The target was a conjugal transfer protein, with the sequence: MEDKQILLDNISKVHTTEMGIDRIKKNLKLNTNDVVEFCKNKILDKNCNIYKQGKNWYCEIDNIKITINSYSYTIITAHLIK

The starting nanobody, numbered sequentially along its chain, was: QVQLQESGGGLVMTGGSLRLSCAVSGRLVEYLTTAWFRQAPGKEREFVSGMVWFDGTTYSADSVKDRFTISRDKTKNTVYLQMNSLKPEDTAVYYCAAILGSSLRRLPKPEEYDYWGQGTQVTVSS

Predicted starting complex, target first:
């Protein structure tokens, strides 16, 4: 509860790098360059399973796994789960 | 944190048109999926049309997809339902509903939506 809510309360801080944008777009086969907004929409969905392991948040929904550094709110990567 | 207010209902003759509005306010409204539901007396609430705000993707029930169009005005944070060729069976209370997220659901159940307006009455007479 507290860990998940911390990410949700701070969703506006979520971002990624230029290389992260390219990697996430390729990995998820997205048609948009707004990959951060796409990920935020997934994270905010109540069906998204959000948990913290080590220094990272992991957010799983729709066969997508999003990995976010919990200190910087940087999306490290996102990929399809099978 | 999200408030929805419907407007635009009223009495209209068979074959007429009406446009419903749903004003959306609150936090994180750009990440919503919004939908219109309707409920006729003695019947369960049924899905009419919905839209994912992020990318504008829309879904409509087969019974209305040729007559009803959902749209939005981003500057007013307002979702519209244009209803054409109205029939007496379209008579119902129309509800705007919303949920955070971008999951695409063709025919979502009302229980999946967390935010609801108060409804607006649409009456189609002969």
């Amino acid at each position: 509860m507290e860990d998940k809510q911390i990410l949700l309360d701070n969703i506006s801080k979520v971002h990624t790098t230029e290389m992260g944008i390219d990697r996430i777009k390729k990995n998820l086969k997205l048609n948009t360059n707004d990959v951060v907004e796409f990920c935020k929409n997934k994270i905010l969905d109540k069906n998204c399973n959000i948990y913290k392991q080590g220094k990272n948040w992991y957010c799983e929904i729709d066969n997508i796994k999003i990995t976010i550094n919990s200190y910087s709110y940087t999306i490290i990567t996102a990929h399809l789960i099978k | 944190q999200v408030q929805l207010q419907e407007s635009g209902g009223g009495l209209v003759m068979t074959g007429g048109s009406l446009r419903l509005s749903c004003a959306v306010s609150g936090r994180l409204v750009e990440y919503l999926t919004t939908a219109w539901f309707r409920q006729a007396p003695g019947k369960e609430r049924e899905f009419v049309s919905g839209m994912v705000w992020f990318d504008g993707t829309t879904y409509s029930a087969d019974s209305v997809k040729d007559r009803f169009t959902i749209s939005r005005d981003k500057t007013k944070n307002t979702v519209y339902l244009q209803m054409n060729s109205l029939k007496p069976e379209d008579t119902a209370v129309y509800y705007c509903a919303a949920i955070l997220g971008s999951s695409l659901r063709r025919l979502p159940k009302p229980e999946e939506y967390d935010y609801w307006g108060q409804g607006t009455q649409v009456t189609v007479s002969s």

All structures and binding outcomes described here were computed, and none was measured.

The first variant combined Y31H in the binder's CDR1 with G101S and S103Y in CDR3. Y31 had hydrogen-bonded to target E37 and rested against the helical residues E37, K40, N41 and L44. G101 had grazed target N41 and D45, and S103 had grazed D45 and D62. Benchmarked against the parent sequence (the best design so far), the variant ranked lower for predicted binding. It could not be placed reliably on the target. The larger CDR3 side chains may have crowded the interface, but no single substitution could be blamed.

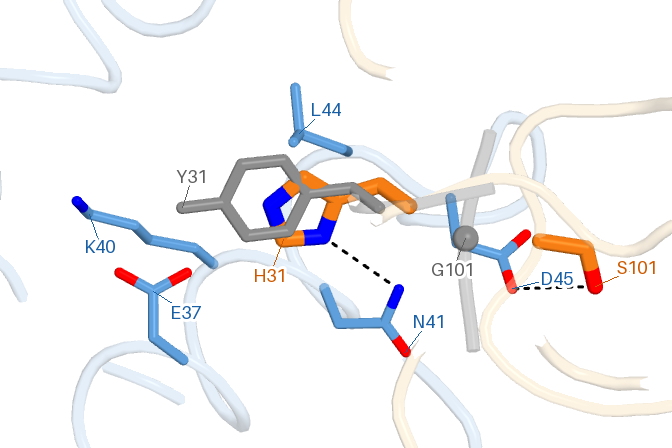
Y31H and G101S near target E37, K40, N41, L44 and D45, with old side chains gray, new ones orange and target residues blue. Only one of the repeated predictions is pictured each time, with dashes for its possible hydrogen bonds; the text counts only contacts that most of the models share.

The next variant carried I99R, G101L and E111Y, all in CDR3. I99 had lain against target K46, G101 had skirted N41 and D45, and E111 had no regular partner. Predicted binding trailed that of the parent sequence by a wide margin. No dependable pose emerged. An arginine beside the positive K46, or a leucine where glycine had left room, could have been responsible.

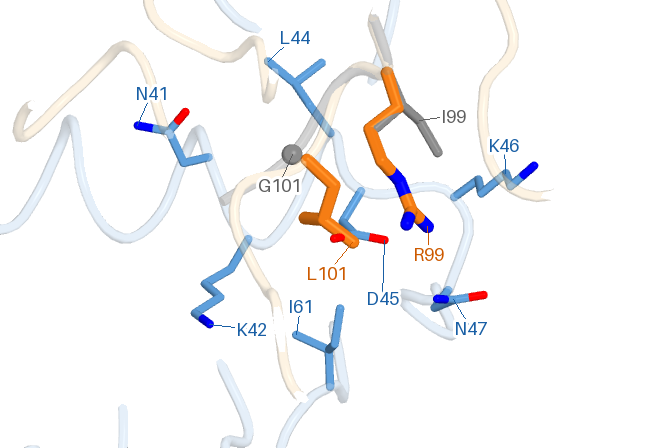
G101L and I99R, superimposed on the parent's pose, near target N41, D45 and K46.

D114V was tested alone. Binder D114, in CDR3, had formed a salt bridge with K46 in a target loop. Given this substitution, modelled binding dropped sharply. The binding mode became uncertain, and because valine cannot pair with a charge, the salt bridge appeared to be an important anchor.

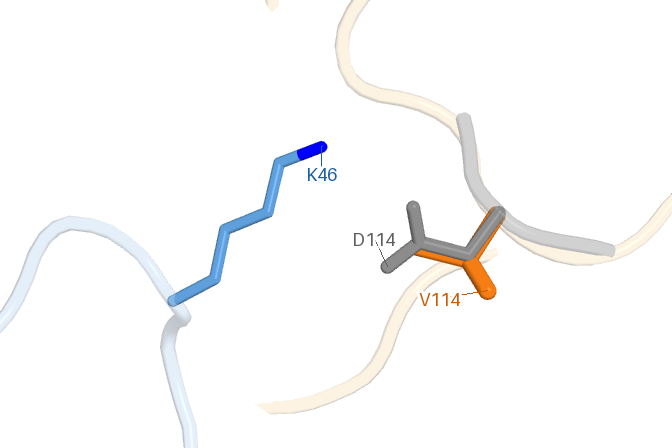
D114V, superimposed on the parent's pose, beside target K46.

F54R in CDR2 was then paired with D114W. F54 had nestled against target D34, E37 and F38, while D114 had paired with K46. Expected affinity fell far below that of the parent sequence. No reliable complex was obtained. Removing the aspartate could have been sufficient, so the effect of arginine at position 54 remained unknown.

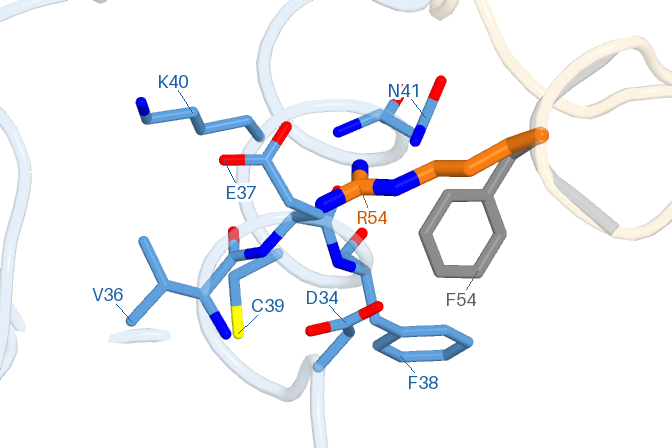
F54R, superimposed on the parent's pose, near target D34, E37 and F38.

D114S replaced the partner of target K46 with a small polar residue. Against the parent sequence, this variant ranked much lower for predicted binding. Again the pose was unresolved. Serine can form hydrogen bonds but is short and neutral, which suggested that polarity alone could not replace the aspartate's carboxylate.

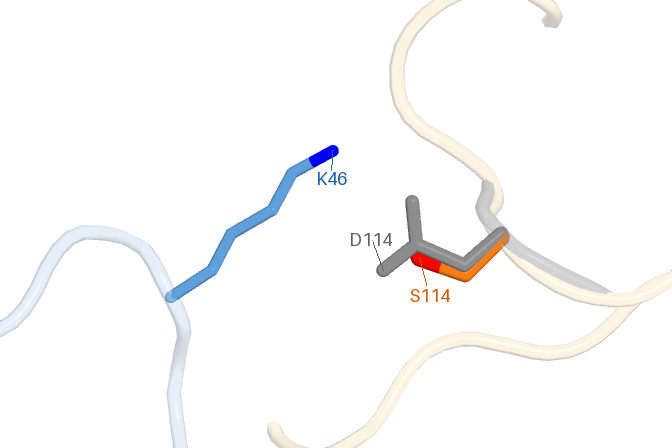
D114S, superimposed on the parent's pose, beside target K46.

Another variant joined V29A and Y31H in CDR1 with S102G in CDR3. V29 had no lasting target contact, Y31 had hydrogen-bonded to E37 on the target helix, and S102 had brushed N41, K42 and D45. Computed binding surpassed that of the parent sequence, and this variant became the new parent. H31 preserved the tyrosine's hydrogen bond and packing, A29 stayed out of contact, and the G102 backbone gained a hydrogen bond to target D45. Glycine may have let the loop settle into a better conformation, although the substitutions were not separated here. Histidine at position 31 was evidently acceptable, which cast suspicion on the CDR3 changes in the first variant.

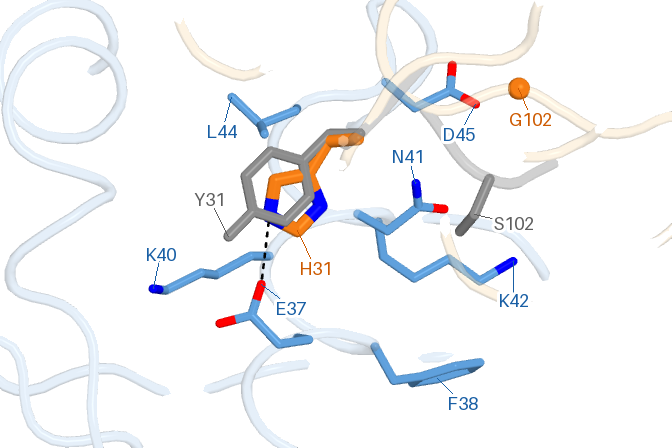
Y31H and S102G near target E37, K40, N41, L44 and D45.

T57S removed a methyl group from a CDR2 residue that had no steady contact with the target. Predicted binding stayed level, and the parent was retained. S57 was equally uninvolved, while binder F54 gained contact with target N41 and H31 lost it. The methyl group seemed to matter little.

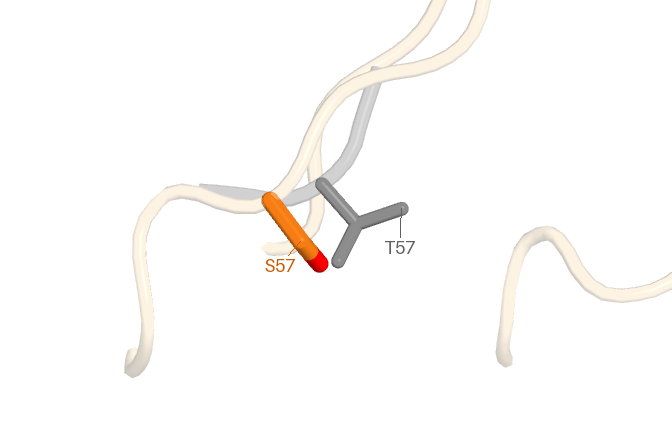
T57S, with no target residue close enough to be drawn.

L28I in CDR1 was combined with L100Q in CDR3. Both leucines had leaned on target L44, and L28 had also reached I11. Relative to the parent sequence, modelled affinity fell steeply. The variant had no well-defined position on the target. A change in branching at 28 and a polar amide at 100 may have spoiled the hydrophobic cover over L44, though their shares were unknown.

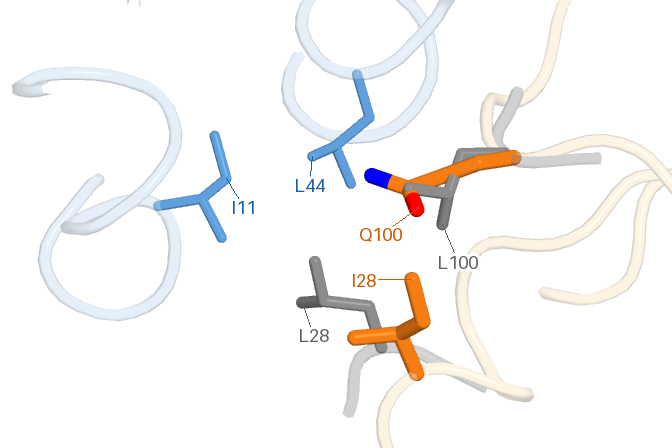
L100Q and L28I near target I11 and L44.

G101R and G102R put long, charged side chains on adjacent CDR3 positions. G101 had lightly touched target N41 and D45, and G102 had hydrogen-bonded to D45 through its backbone. The variant ranked far below the parent sequence for computed binding. No trustworthy pose was found. Although the acidic D45 lay nearby, any attraction was probably outweighed by added bulk or lost backbone freedom.

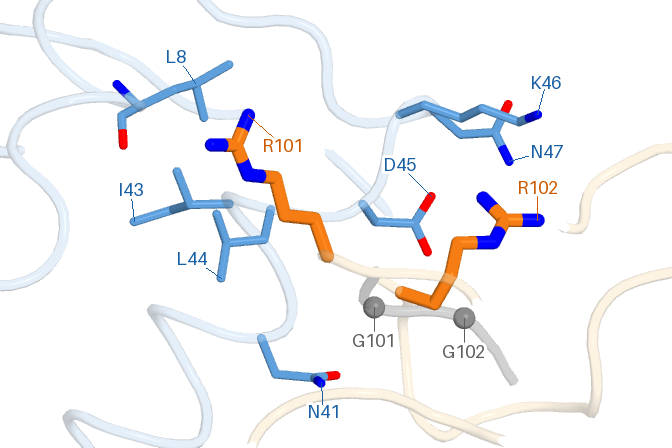
G101R and G102R, superimposed on the parent's pose, near target N41, D45 and K46.

L100Y and E112G came next, both in CDR3. L100 had contacted target L44, and E112 had made a backbone hydrogen bond with K46. Predicted binding resembled that of the parent sequence, so neither was kept. Y100 still lay against L44, whereas G112 only grazed K46. The aromatic ring could apparently stand in for leucine, and the hydrogen bond seemed dispensable, unless opposing effects had cancelled.

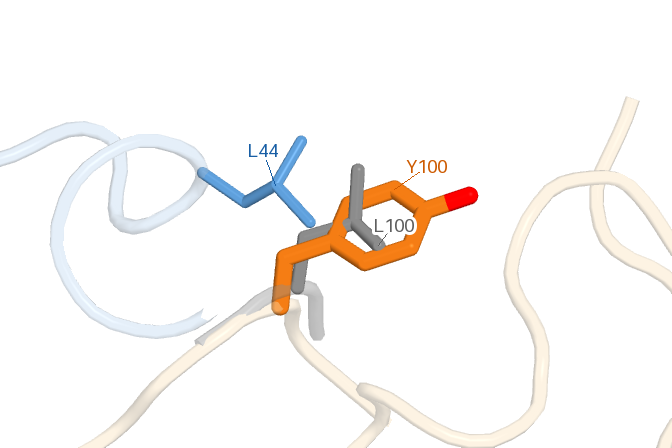
L100Y beside target L44.

I99V and P108V introduced valines into CDR3. I99 had rested on target K46, and P108 had no consistent contact. With these substitutions, modelled binding rose, and the variant became the parent sequence. V99 now only brushed K46, and V108 remained off the target. Elsewhere, binder H31 and S103 gained backbone hydrogen bonds to target N41 and F54 reached T32, while L28 lost contact with I11. The benefit therefore seemed indirect, perhaps a reseating of CDR3 against the helix, and could not be assigned to either valine.

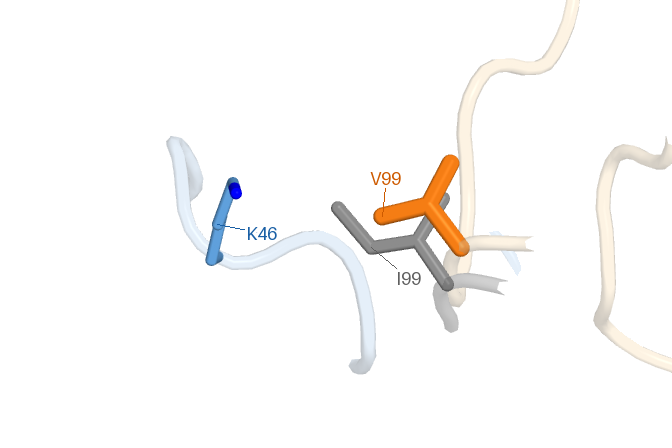
I99V beside target K46.

F54Y and D114E were both chemically conservative. F54 had touched target T32, D34, E37 and F38, and D114 had formed the salt bridge with K46. Expected affinity fell well below that of the parent sequence. Y54 lay against E37, F38 and N41, but E114 made no stable contact. Binder H31 also lost its packing and backbone hydrogen bond with N41, and S103 its backbone hydrogen bond with K42. Since glutamate kept the charge yet lost the bridge, side-chain length probably mattered at 114, although the tyrosine may have contributed.

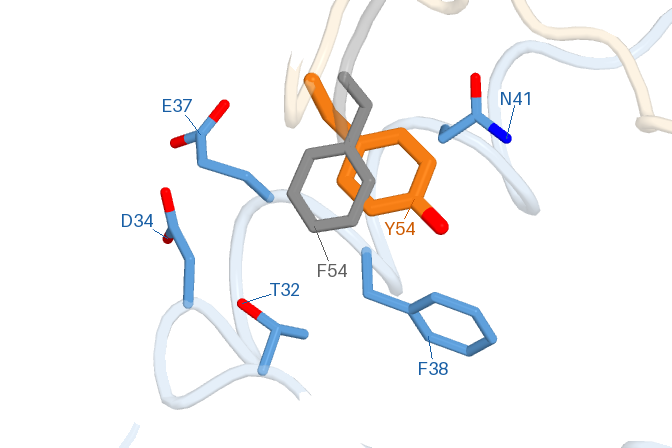
F54Y near target T32, D34, E37, F38 and N41.

L100W was tested with E112L. In this parent, L100 had only glancing contact with target L44 and D45, as had E112 with K46. Benchmarked against the parent sequence, the variant ranked much lower for predicted binding. Its placement was uncertain. Tryptophan may have exceeded the space that had accommodated tyrosine, or leucine may have suited the charged surroundings of K46 poorly.

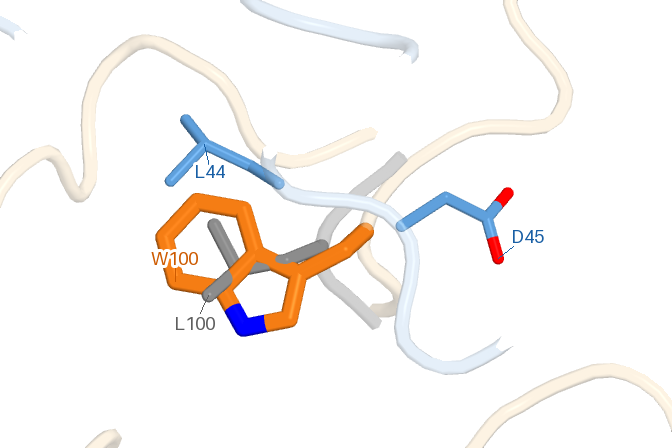
L100W near target L44 and D45.

G102P and R105H altered the middle of CDR3. The G102 backbone had hydrogen-bonded to target D45, while R105 had formed salt bridges with D45 and D62 and lain against the latter. Computed binding trailed far behind that of the parent sequence. No credible pose remained. Proline restricts the backbone and lacks an amide hydrogen, and histidine is shorter than arginine and mostly neutral, so either could have loosened the hold on these acidic loop residues.

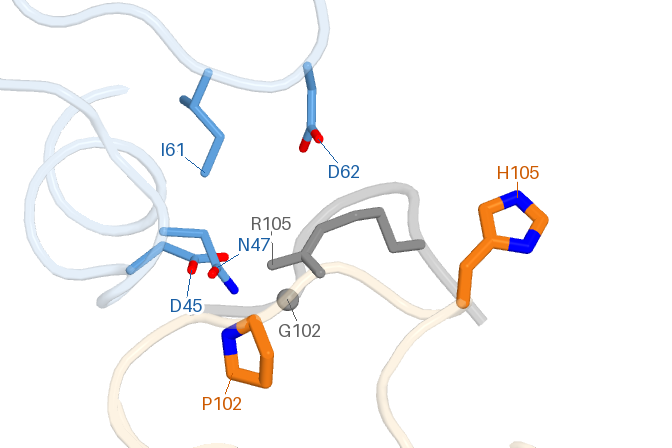
R105H and G102P near target D45, N47, I61 and D62.

L100I was paired with G101R. L100 had skimmed target L44 and D45, and G101 had skimmed N41 and D45. Given these changes, predicted binding dropped sharply. The complex could not be modelled with confidence. Arginine at 101 had now accompanied a large loss twice, consistent with a need for glycine, though the branched isoleucine could not be cleared.

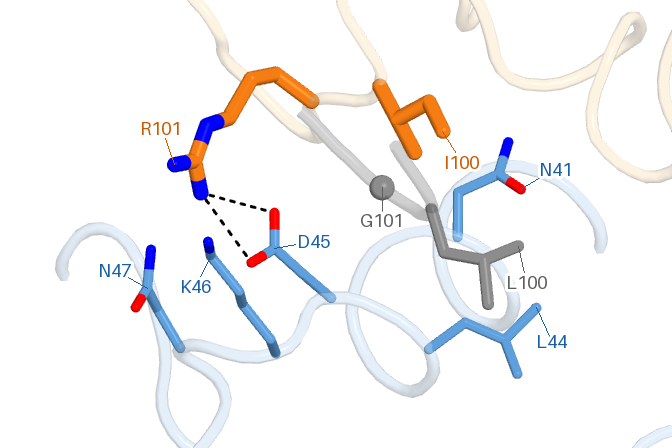
G101R and L100I near target N41, L44, D45 and K46.

T34V exchanged a hydroxyl for a methyl group at a binder CDR1 position with no steady target contact. Modelled affinity rose relative to the parent sequence, and the substitution was carried forward. V34 did not touch the target either. Binder F54 lost contact with T32, and R105 came close to the like-charged K42, neither of which explained the gain. Valine may have improved packing within the nanobody and so supported its loops.

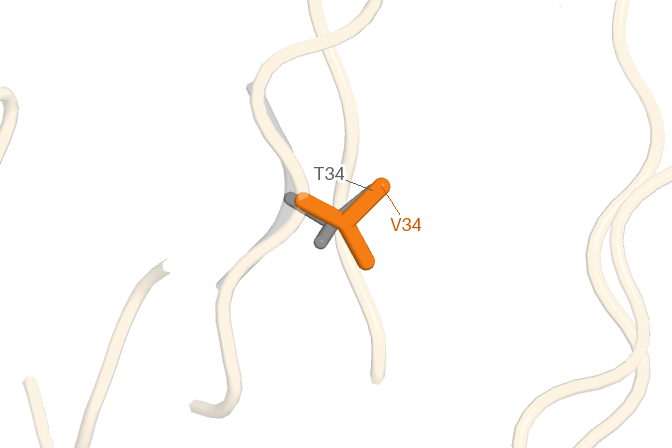
T34V, with no target residue close enough to be drawn.

L28M, G101H and R105N were introduced together. L28 had contacted target L44, G101 had grazed N41 and D45, and R105 had bridged to D45 and D62 while lying near K42. The variant ranked far lower than the parent sequence for expected binding. No reliable pose was obtained. Asparagine would remove any repulsion from K42 but also the salt bridges, plausibly a poor exchange, and the other substitutions may have added to the loss.

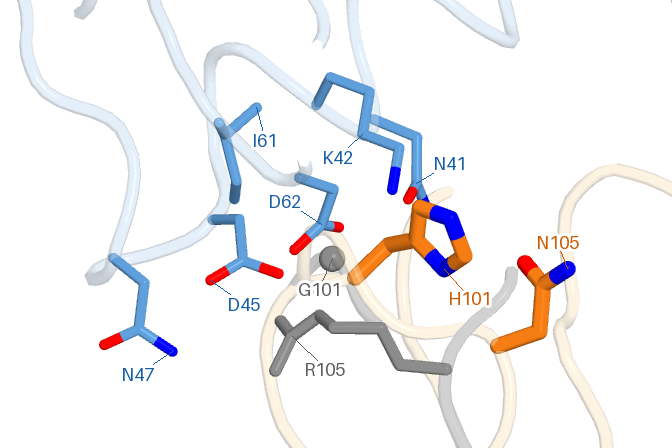
R105N and G101H, superimposed on the parent's pose, near target N41, K42, D45 and D62.

G102S restored the starting residue where glycine had made a backbone hydrogen bond to target D45. Predicted binding fell far short of that of the parent sequence. S102 kept that bond and added one to N41, while binder F54 regained contact with D34 and E112 its backbone bond to K46. However, H31 and S103 lost their hydrogen bonds to N41. This single substitution isolated the value of glycine in this background and suggested that a new hydrogen bond can cost more than it provides when it displaces others.

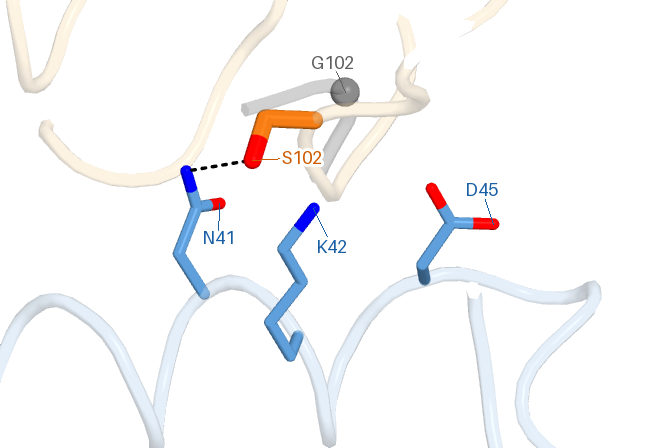
G102S near target N41, K42 and D45.

The best design was therefore the T34V variant, which carried V29A, Y31H, T34V, I99V, S102G and P108V. It had a confidently modelled interface and far better predicted binding than the starting nanobody.

Its sequence was: QVQLQESGGGLVMTGGSLRLSCAVSGRLAEHLTVAWFRQAPGKEREFVSGMVWFDGTTYSADSVKDRFTISRDKTKNTVYLQMNSLKPEDTAVYYCAAVLGGSLRRLVKPEEYDYWGQGTQVTVSS

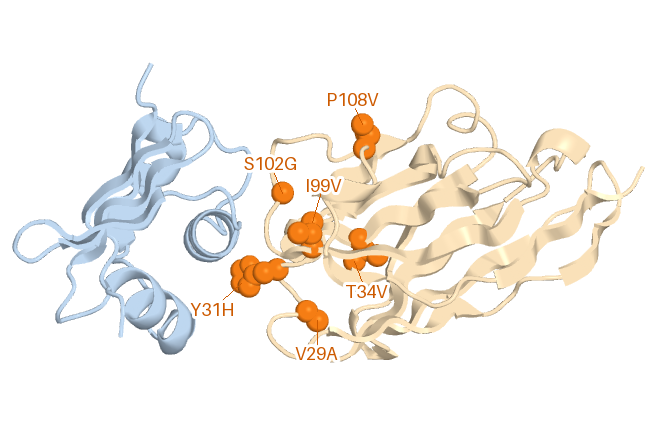
The final complex, with the target pale blue, the binder pale orange and side chains that differ from the start shown as orange spheres.

Overall, the predictions favored a binder that covered the target's helical surface from E37 to L44 and paired with the charged loop residues nearby. On the helix, binder L28 and L100 supplied hydrophobic contact with L44, and F54 and L104 with F38. A hydrogen-bonding ring at 31 engaged E37, and both H31 and S103 bonded to N41. At the loops, the predictions favored aspartate at binder position 114 for K46, arginine at 105 for D45 and D62, and glycine at 102 for a backbone bond to D45. Modest changes with little or no direct contact, including valines at 34, 99 and 108, accompanied further predicted gains.

The predictions argued most clearly against replacing D114 or G102, since single substitutions at each caused large losses. They also disfavored side chains at 101, replacements for L28 or R105, and glutamine, isoleucine or tryptophan at 100, although these were tested only in combination.